# Shaping a minibinder for a PepSY-like protein

The target is a putative beta-lactamase-inhibitor-like, PepSY-like domain-containing protein from Bacteroidales. The site of interest combines a hydrophobic helix near its N-terminus with a patch of strands and loops bearing tyrosines, threonines and charged side chains.

Target sequence: MKKMILAVALLLTGIVSAQADGREKPITIDNLPKAAQEFLATYFKDLTVAYAVEESKYFGSEYEVTYTDRTEVEFRADGQWSAVDRKYSAVPAAIVPQQIADFVAKMNYPGQFIRKIDRDAYSWEIELSNGLEVEFDLNFNVIDYDD

The starting binder is a helical design of 63 residues: SKEELEELAEEVADLIKENGFNVPEAWYVINKVFDALEDELDEEEEEYLIELFEKIIKELESQ

Folding the sequences together gives this model.
């Protein structure tokens, strides 16, 4: 604990803004694509933004918004959401496909909720509050379970 | 322990002050600290550390 705390402090003293050779660039919400701004206003209007970053990737920029409750929302270059991670709370029900919601309800885990959902061109993935991860294909067939 | 978390928060607050970080930059630093401690804290310790960091941010906002 003490050695790790000291190591964290040392890593932070030198170069916060220049970490990773500028691959992460701080931005404001106004710098996001319009679709991303609309998504945040629709689903997270009650949260307070902590910071936003633009990250350069092999296939173009991605965007991440982090809220003060540590909620993270990730967007592709076109402004479509790719990940919502609430950490301690359920993701908005409206962004969860009904087929996934039905699957989770059928699993019958009382008290559990979907805290993270992400999607790409090939799959959907969720994480429940108990740590269970489930991956679905685009037809919502389960293709993997991972605790 | 709470005492160790309070010491860490004080060091983070000092770093923020010494570097003249604004509020978003301070939140960025705070989130990086959480990332580094991800596997070291239980839920109760994590909540306490959040409270300590929020106090740092509120003080920074008051300036």
């Amino acid at each position: 604990m003490k050695k790790m705390i000291l190591a964290v402090a040392l890593l932070l003293t030198g170069i916060v803004s220049a970490q990773a050779d500028g691959r992460e660039k701080p931005i404001t919400i106004d710098n996001l694509p319009k679709a991303a701004q609309e998504f945040l206003a629709t689903y997270f209007k009650d949260l307070t933004v902590a910071y936003a970053v633009e990250e350069s990737k092999y296939f173009g920029s991605e965007y991440e918004v982090t809220y003060t409750d540590r909620t993270e929302v990730e967007f592709r270059a076109d402004g479509q959401w790719s990940a919502v991670d609430r950490k301690y709370s359920a993701v908005p029900a409206a962004i969860v496909p009904q087929q996934i919601a039905d699957f989770v309800a059928k699993m019958n885990y009382p008290g559990q909720f979907i805290r993270k959902i992400d999607r790409d061109a090939y799959s959907w993935e969720i994480e429940l509050s108990n740590g269970l991860e489930v991956e679905f294909d685009l037809n919502f067939n389960v293709i993997d379970y991972d605790d | 322990s709470k005492e160790e978390l309070e010491e860490l928060a004080e060091e983070v607050a000092d770093l923020i002050k010494e570097n003249g970080f604004n509020v978003p930059e301070a939140w960025y630093v705070i989130n990086k600290v959480f990332d580094a401690l991800e596997d070291e804290l239980d839920e109760e310790e994590e909540e306490y550390l959040i409270e300590l960091f929020e106090k740092i941010i509120k003080e920074l906002e008051s300036q």

All structures and binding outcomes here are computed predictions, and none comes from an experiment. Each variant is built on the running best and compared with it. Residues belong to the binder unless marked as the target's.

## The second helix and its neighbors

The first variant replaces L with V at position 37, in the second helix. The starting design has no reliable placement on the target, so L37 has no contacts to describe. The replacement likely makes the binder a tighter one. V37 rests against the target's M4, and a shorter hydrophobic side chain may fit better beside that helix. V37 is carried forward.

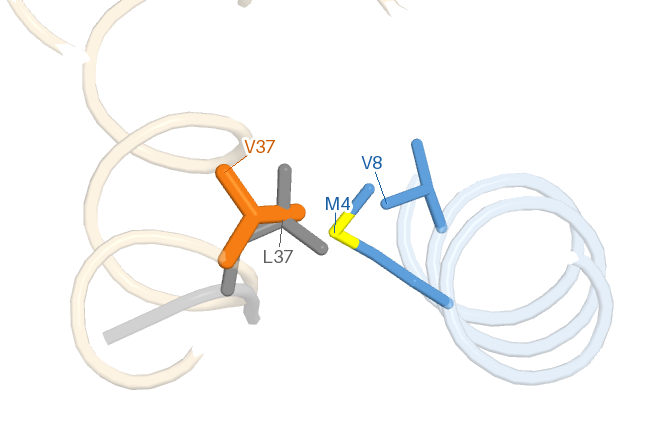
L to V at position 37 near target M4 and V8, with the old side chain gray, the new one orange and target residues blue. Throughout, dashed lines are the polar contacts of just the one model drawn; the text counts only contacts that most of the models share.

Next come E to H at position 25 and N to L at position 31. E25 has no lasting target contact, while N31 lies against the target's Y51. Predicted affinity moves sharply downward. The binder no longer docks convincingly, perhaps because position 31 needs a polar group, though either replacement could be responsible.

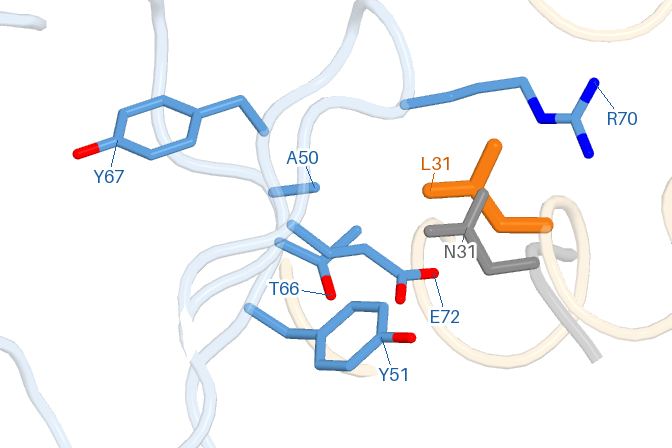
N to L at position 31, with target residues including Y51, T66, R70 and E72.

F to D at position 34 is paired with E to Y at position 38. Both old residues meet the target's R70, F34 by packing and E38 through a salt bridge. The prediction is that the pair greatly weakens binding. No dependable bound arrangement remains, plausibly because two ways of holding that arginine disappear together.

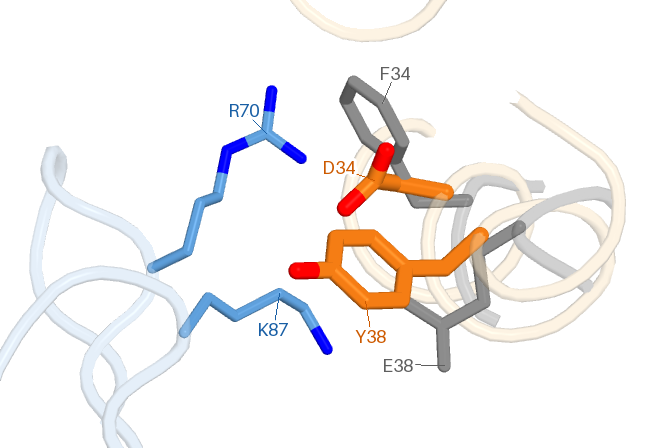
F to D at position 34 and E to Y at position 38, beside target R70 and K87.

On the flanking helices, a variant combines L to A at position 15 with E to A at position 46. L15 touches the target's L12, while E46 forms a salt bridge with target R70 and both packs against and hydrogen-bonds to target Y88. The result is likely a looser binder. Its placement becomes uncertain. Alanine is probably too short to maintain these contacts, but the two effects cannot be separated.

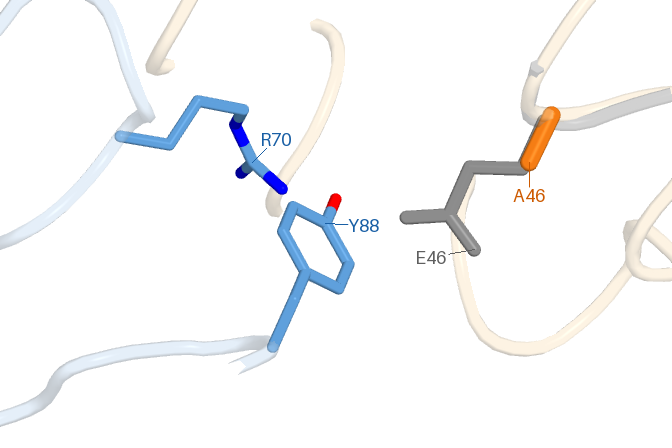
E to A at position 46, beside target R70 and Y88.

## Around the target's arginine loop

F to M at position 34 exchanges the ring lying against the target's R70 for a flexible, unbranched side chain. Computed affinity moves upward. M34 keeps the same partner and may mold itself better to the hydrocarbon stretch of the arginine. It joins V37 in the running best.

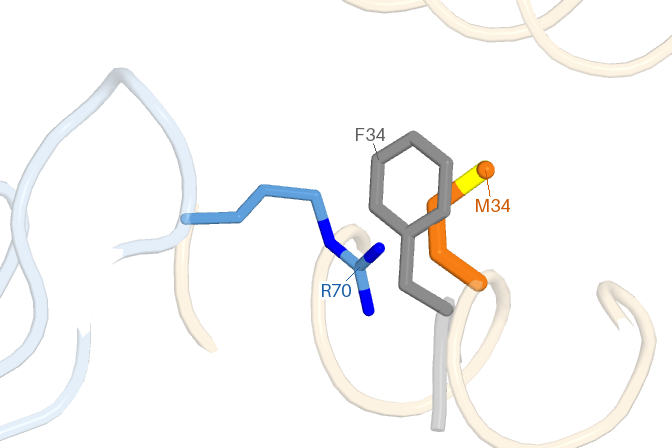
F to M at position 34, beside target R70.

The third helix then receives I to L at position 50 and E to H at position 54. I50 only grazes the target's Y88, and E54 has no consistent partner. The pair is expected to strengthen binding greatly. L50 now leans on target R70, while H54 contacts target T68 and hydrogen-bonds to its backbone. Together they appear to fasten this helix to the loop, although their individual shares are unknown. Both are carried forward.

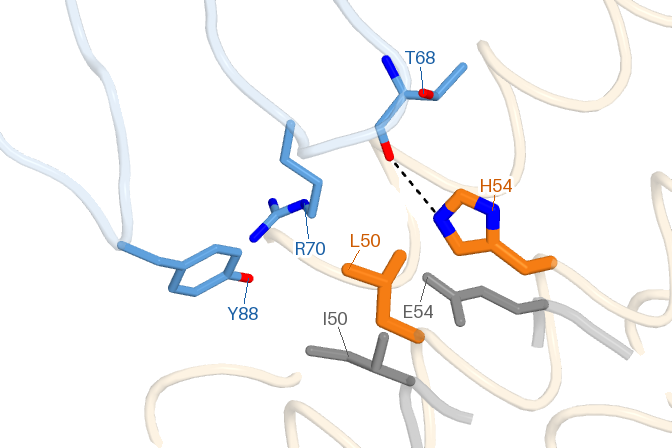
I to L at position 50 and E to H at position 54, with target T68, R70 and Y88.

W to L at position 27 alters a residue that spans the target's A50, Y51 and T68. This likely makes the binder much looser. The model cannot settle on a bound position, suggesting that leucine is no substitute for tryptophan's broad, flat ring here.

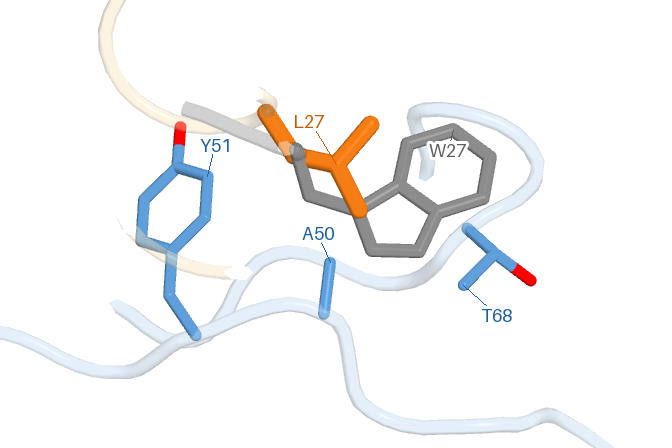
W to L at position 27, with target A50, Y51 and T68.

Another variant makes N to D at position 31 and M to E at position 34. In the running best, N31 hydrogen-bonds to the target's Y51, R70 and E72, and M34 lies along that same arginine. Predicted affinity drops steeply, and the docking becomes unreliable. Acids near an arginine might seem attractive, but charged groups are costly to strip of water, and the target's E72 could repel them.

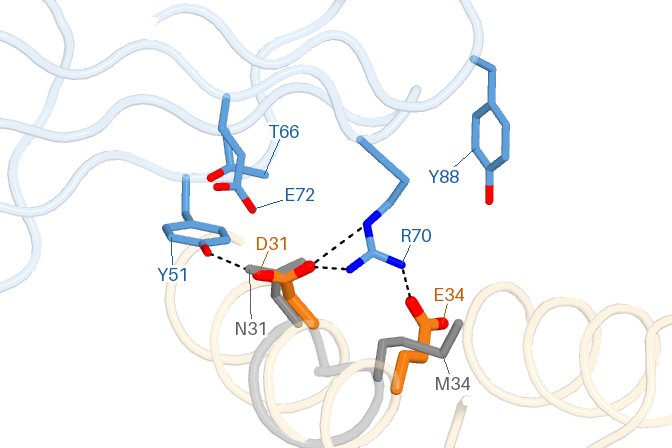
N to D at position 31 and M to E at position 34, with target residues including Y51, R70 and E72.

## Hydrophobic contacts across the binder

L to I at position 41, in a loop, comes with L to F at position 50. L41 touches the target's M4, and L50 its R70. Binding is predicted to weaken greatly. I41 loses its contact, while F50 stays against the arginine. Y28 gains a contact with target V53, but the E38 salt bridge, the H54 hydrogen bond and the contact of E40 with target M4 all go. Either the bulkier ring or the altered loop could be disturbing its neighbors.

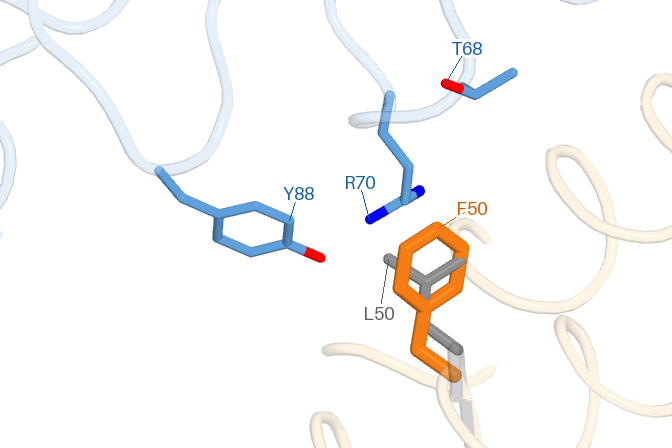
L to F at position 50, with target T68, R70 and Y88.

The next pair is E to K at position 10 and V to A at position 33. E10 has no regular target partner, whereas V33 sits against the target's V8. The binder likely becomes much looser. K10 stays uninvolved, and A33 only brushes the valine. The binder shifts, with Y28 and K32 leaving target I15 and Y28 reaching target V53. Reduced packing at position 33 is a plausible cause, though it is not isolated.

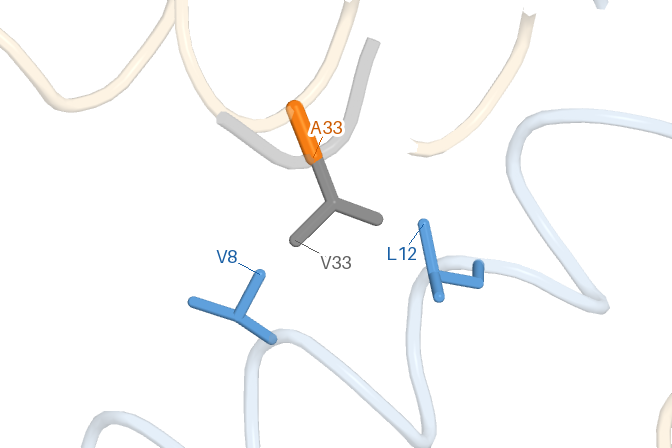
V to A at position 33 near target V8 and L12, with the old binder laid onto the new pose.

I to V at position 56 trims a third-helix residue with no persistent target contact. Modelled affinity hardly moves. V56 does not engage the target either, which probably explains the indifference, and the running best keeps I56.

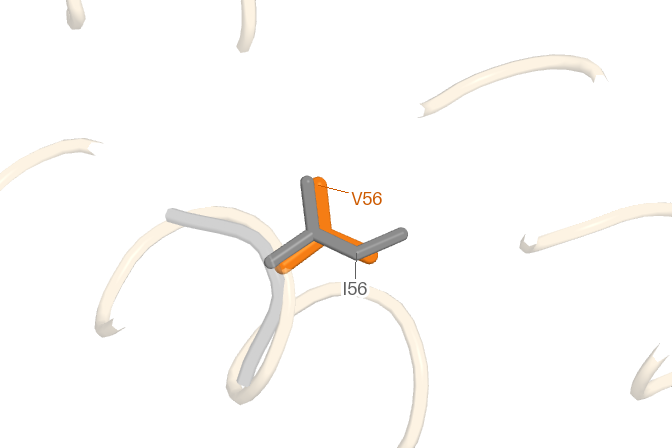
I to V at position 56, with no target residue close enough to draw.

M to Q at position 34 puts an amide on the side chain lying along the target's R70. This is expected to weaken binding greatly. Q34 still touches the arginine, so the contacts alone do not explain the loss. Since glutamine is similar to methionine in length, the position may prefer a nonpolar surface.

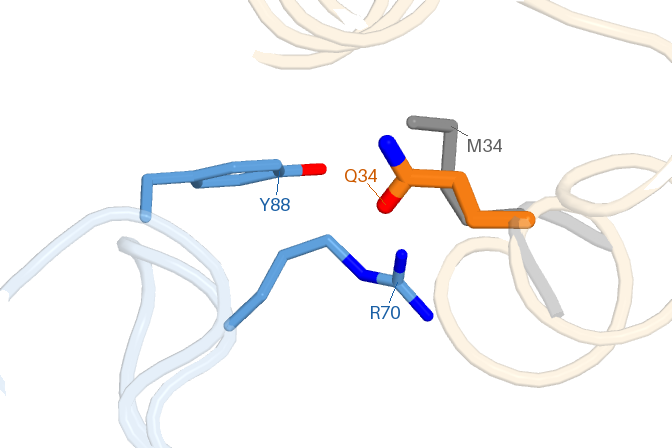
M to Q at position 34, with target R70 and Y88.

L to W at position 15 is combined with W to L at position 27. L15 meets the target's L12, and W27 covers its A50, Y51 and T68. A much looser binder is predicted, with no trustworthy placement. The replacement at position 27 does comparable damage alone, so little can be concluded about W15 except that it offers no rescue.

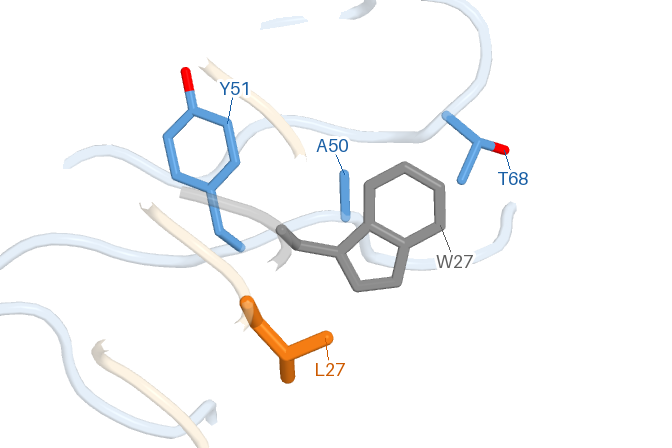
W to L at position 27 in the paired variant, with target A50, Y51 and T68.

## The polar patch and the interface rim

N to D at position 31 now appears alone, changing the amide that hydrogen-bonds to the target's Y51, R70 and E72. Computed affinity stays about level, and N31 is retained. D31 keeps its bond to the tyrosine and forms a salt bridge with the arginine, but sits near the negative charge of target E72. W27 also loses touch with target Y51. These gains and losses may cancel. The result points to E34, alone or together with D31, as the problem in the earlier acidic pair.

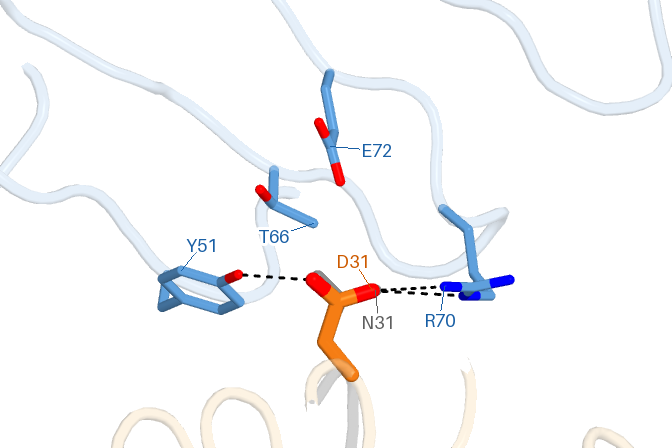
N to D at position 31, with target Y51, T66, R70 and E72.

E to W at position 7 accompanies L to H at position 50. E7 skims the target's I5, and L50 rests on its R70. The prediction is weaker binding. W7 finds no stable partner, while H50 touches target D69 and R70 and hydrogen-bonds to the backbone of target T68. The binder shifts, however, and K32, V33 and E40 lose their contacts with the target's helix. Gains at the loop may be outweighed by those losses.

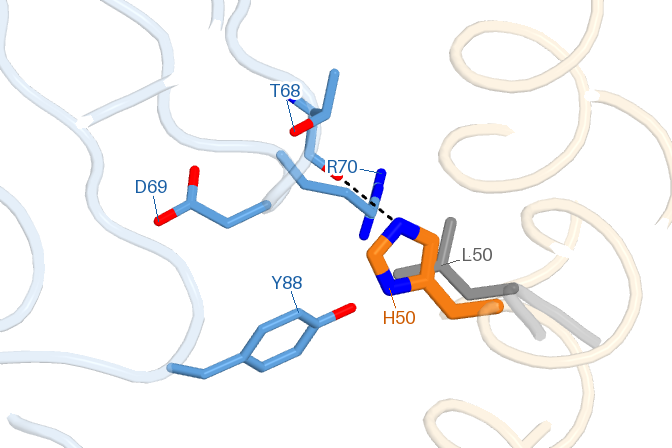
L to H at position 50, with target T68, D69, R70 and Y88.

N to K at position 31 places a positive charge where asparagine bonds to the target's Y51, R70 and E72. This likely makes the binder looser. K31 lies against the tyrosine and forms a salt bridge with the glutamate, but the hydrogen bonds to the tyrosine and arginine are gone. Lysine's charged tip cannot accept a hydrogen bond and may be unwelcome beside the arginine.

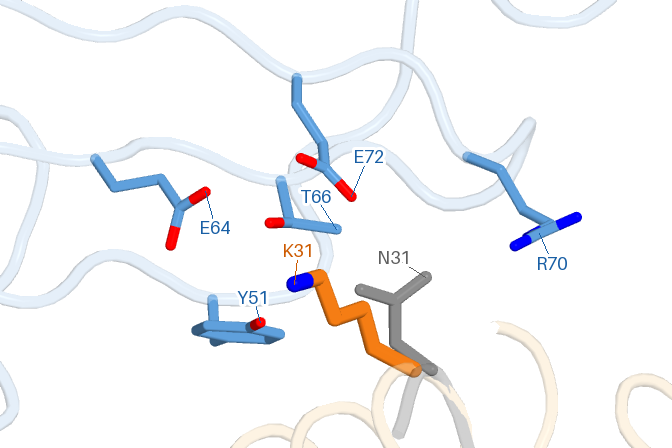
N to K at position 31, with target residues including Y51, R70 and E72.

N to Q at position 31 lengthens that same partner of target Y51, R70 and E72 by one carbon. Predicted affinity moves upward. Q31 packs against the target's Y51, T66 and R70, and hydrogen-bonds to its E72 and to both the side chain and backbone of its R70. An amide can donate and accept hydrogen bonds, and the added reach seems to make better use of this mixed patch. Q31 is carried forward.

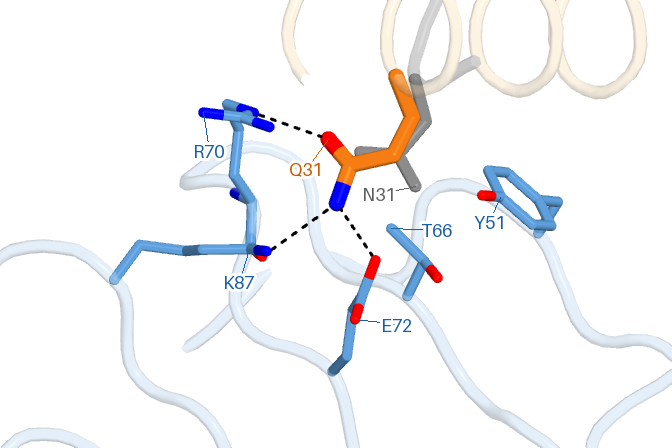
N to Q at position 31, with target Y51, T66, R70, E72 and K87.

E to Q at position 40 removes the charge from a residue in faint contact with the target's M4. Binding is expected to stay essentially unchanged. Q40 sits more fully against the methionine, apparently to little benefit, and E40 is retained.

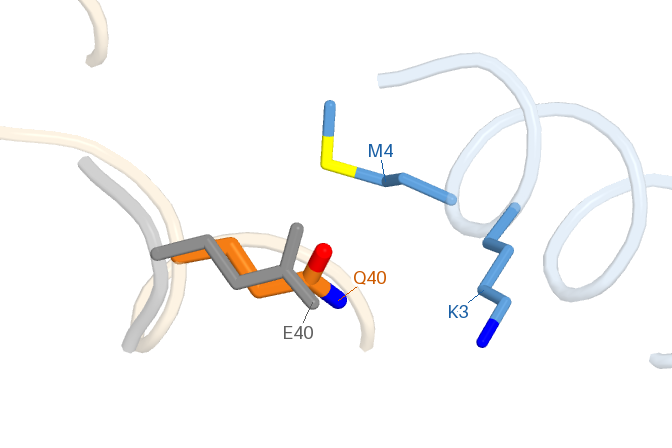
E to Q at position 40, beside target K3 and M4.

## The whole interface

The overall best design carries Q31, M34, V37, L50 and H54. It is predicted to bind far better than the start, with a confidently modelled interface.

Final sequence: SKEELEELAEEVADLIKENGFNVPEAWYVIQKVMDAVEDELDEEEEEYLLELFHKIIKELESQ

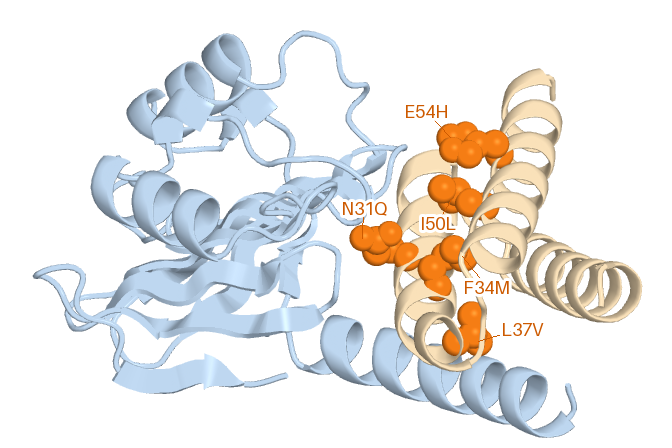
The final complex, with the target pale blue, the binder pale orange and side chains that differ from the start as orange spheres.

The predictions favor a binder that surrounds the target's R70 with complementary chemistry: nonpolar methionine at 34 and leucine at 50 for packing, and acids at 35, 38 and 46 for salt bridges. Nearby, they favor a broad tryptophan at 27, a long neutral amide at 31 and, as introduced alongside L50, a histidine at 54 that reaches the loop backbone. Along the target's helix, the preferred design presents hydrophobic side chains at 8, 15, 29, 33 and 37, with valine ahead of leucine at 37.

The same predictions argue against leucine at 27, a polar or acidic side chain at 34 and lysine at 31. Paired replacements also suggest caution with rings at 38 or 50 and alanine at 15, 33 or 46. A new salt bridge or hydrogen bond is not enough by itself, and the favored design holds the target's helix and its arginine loop at the same time.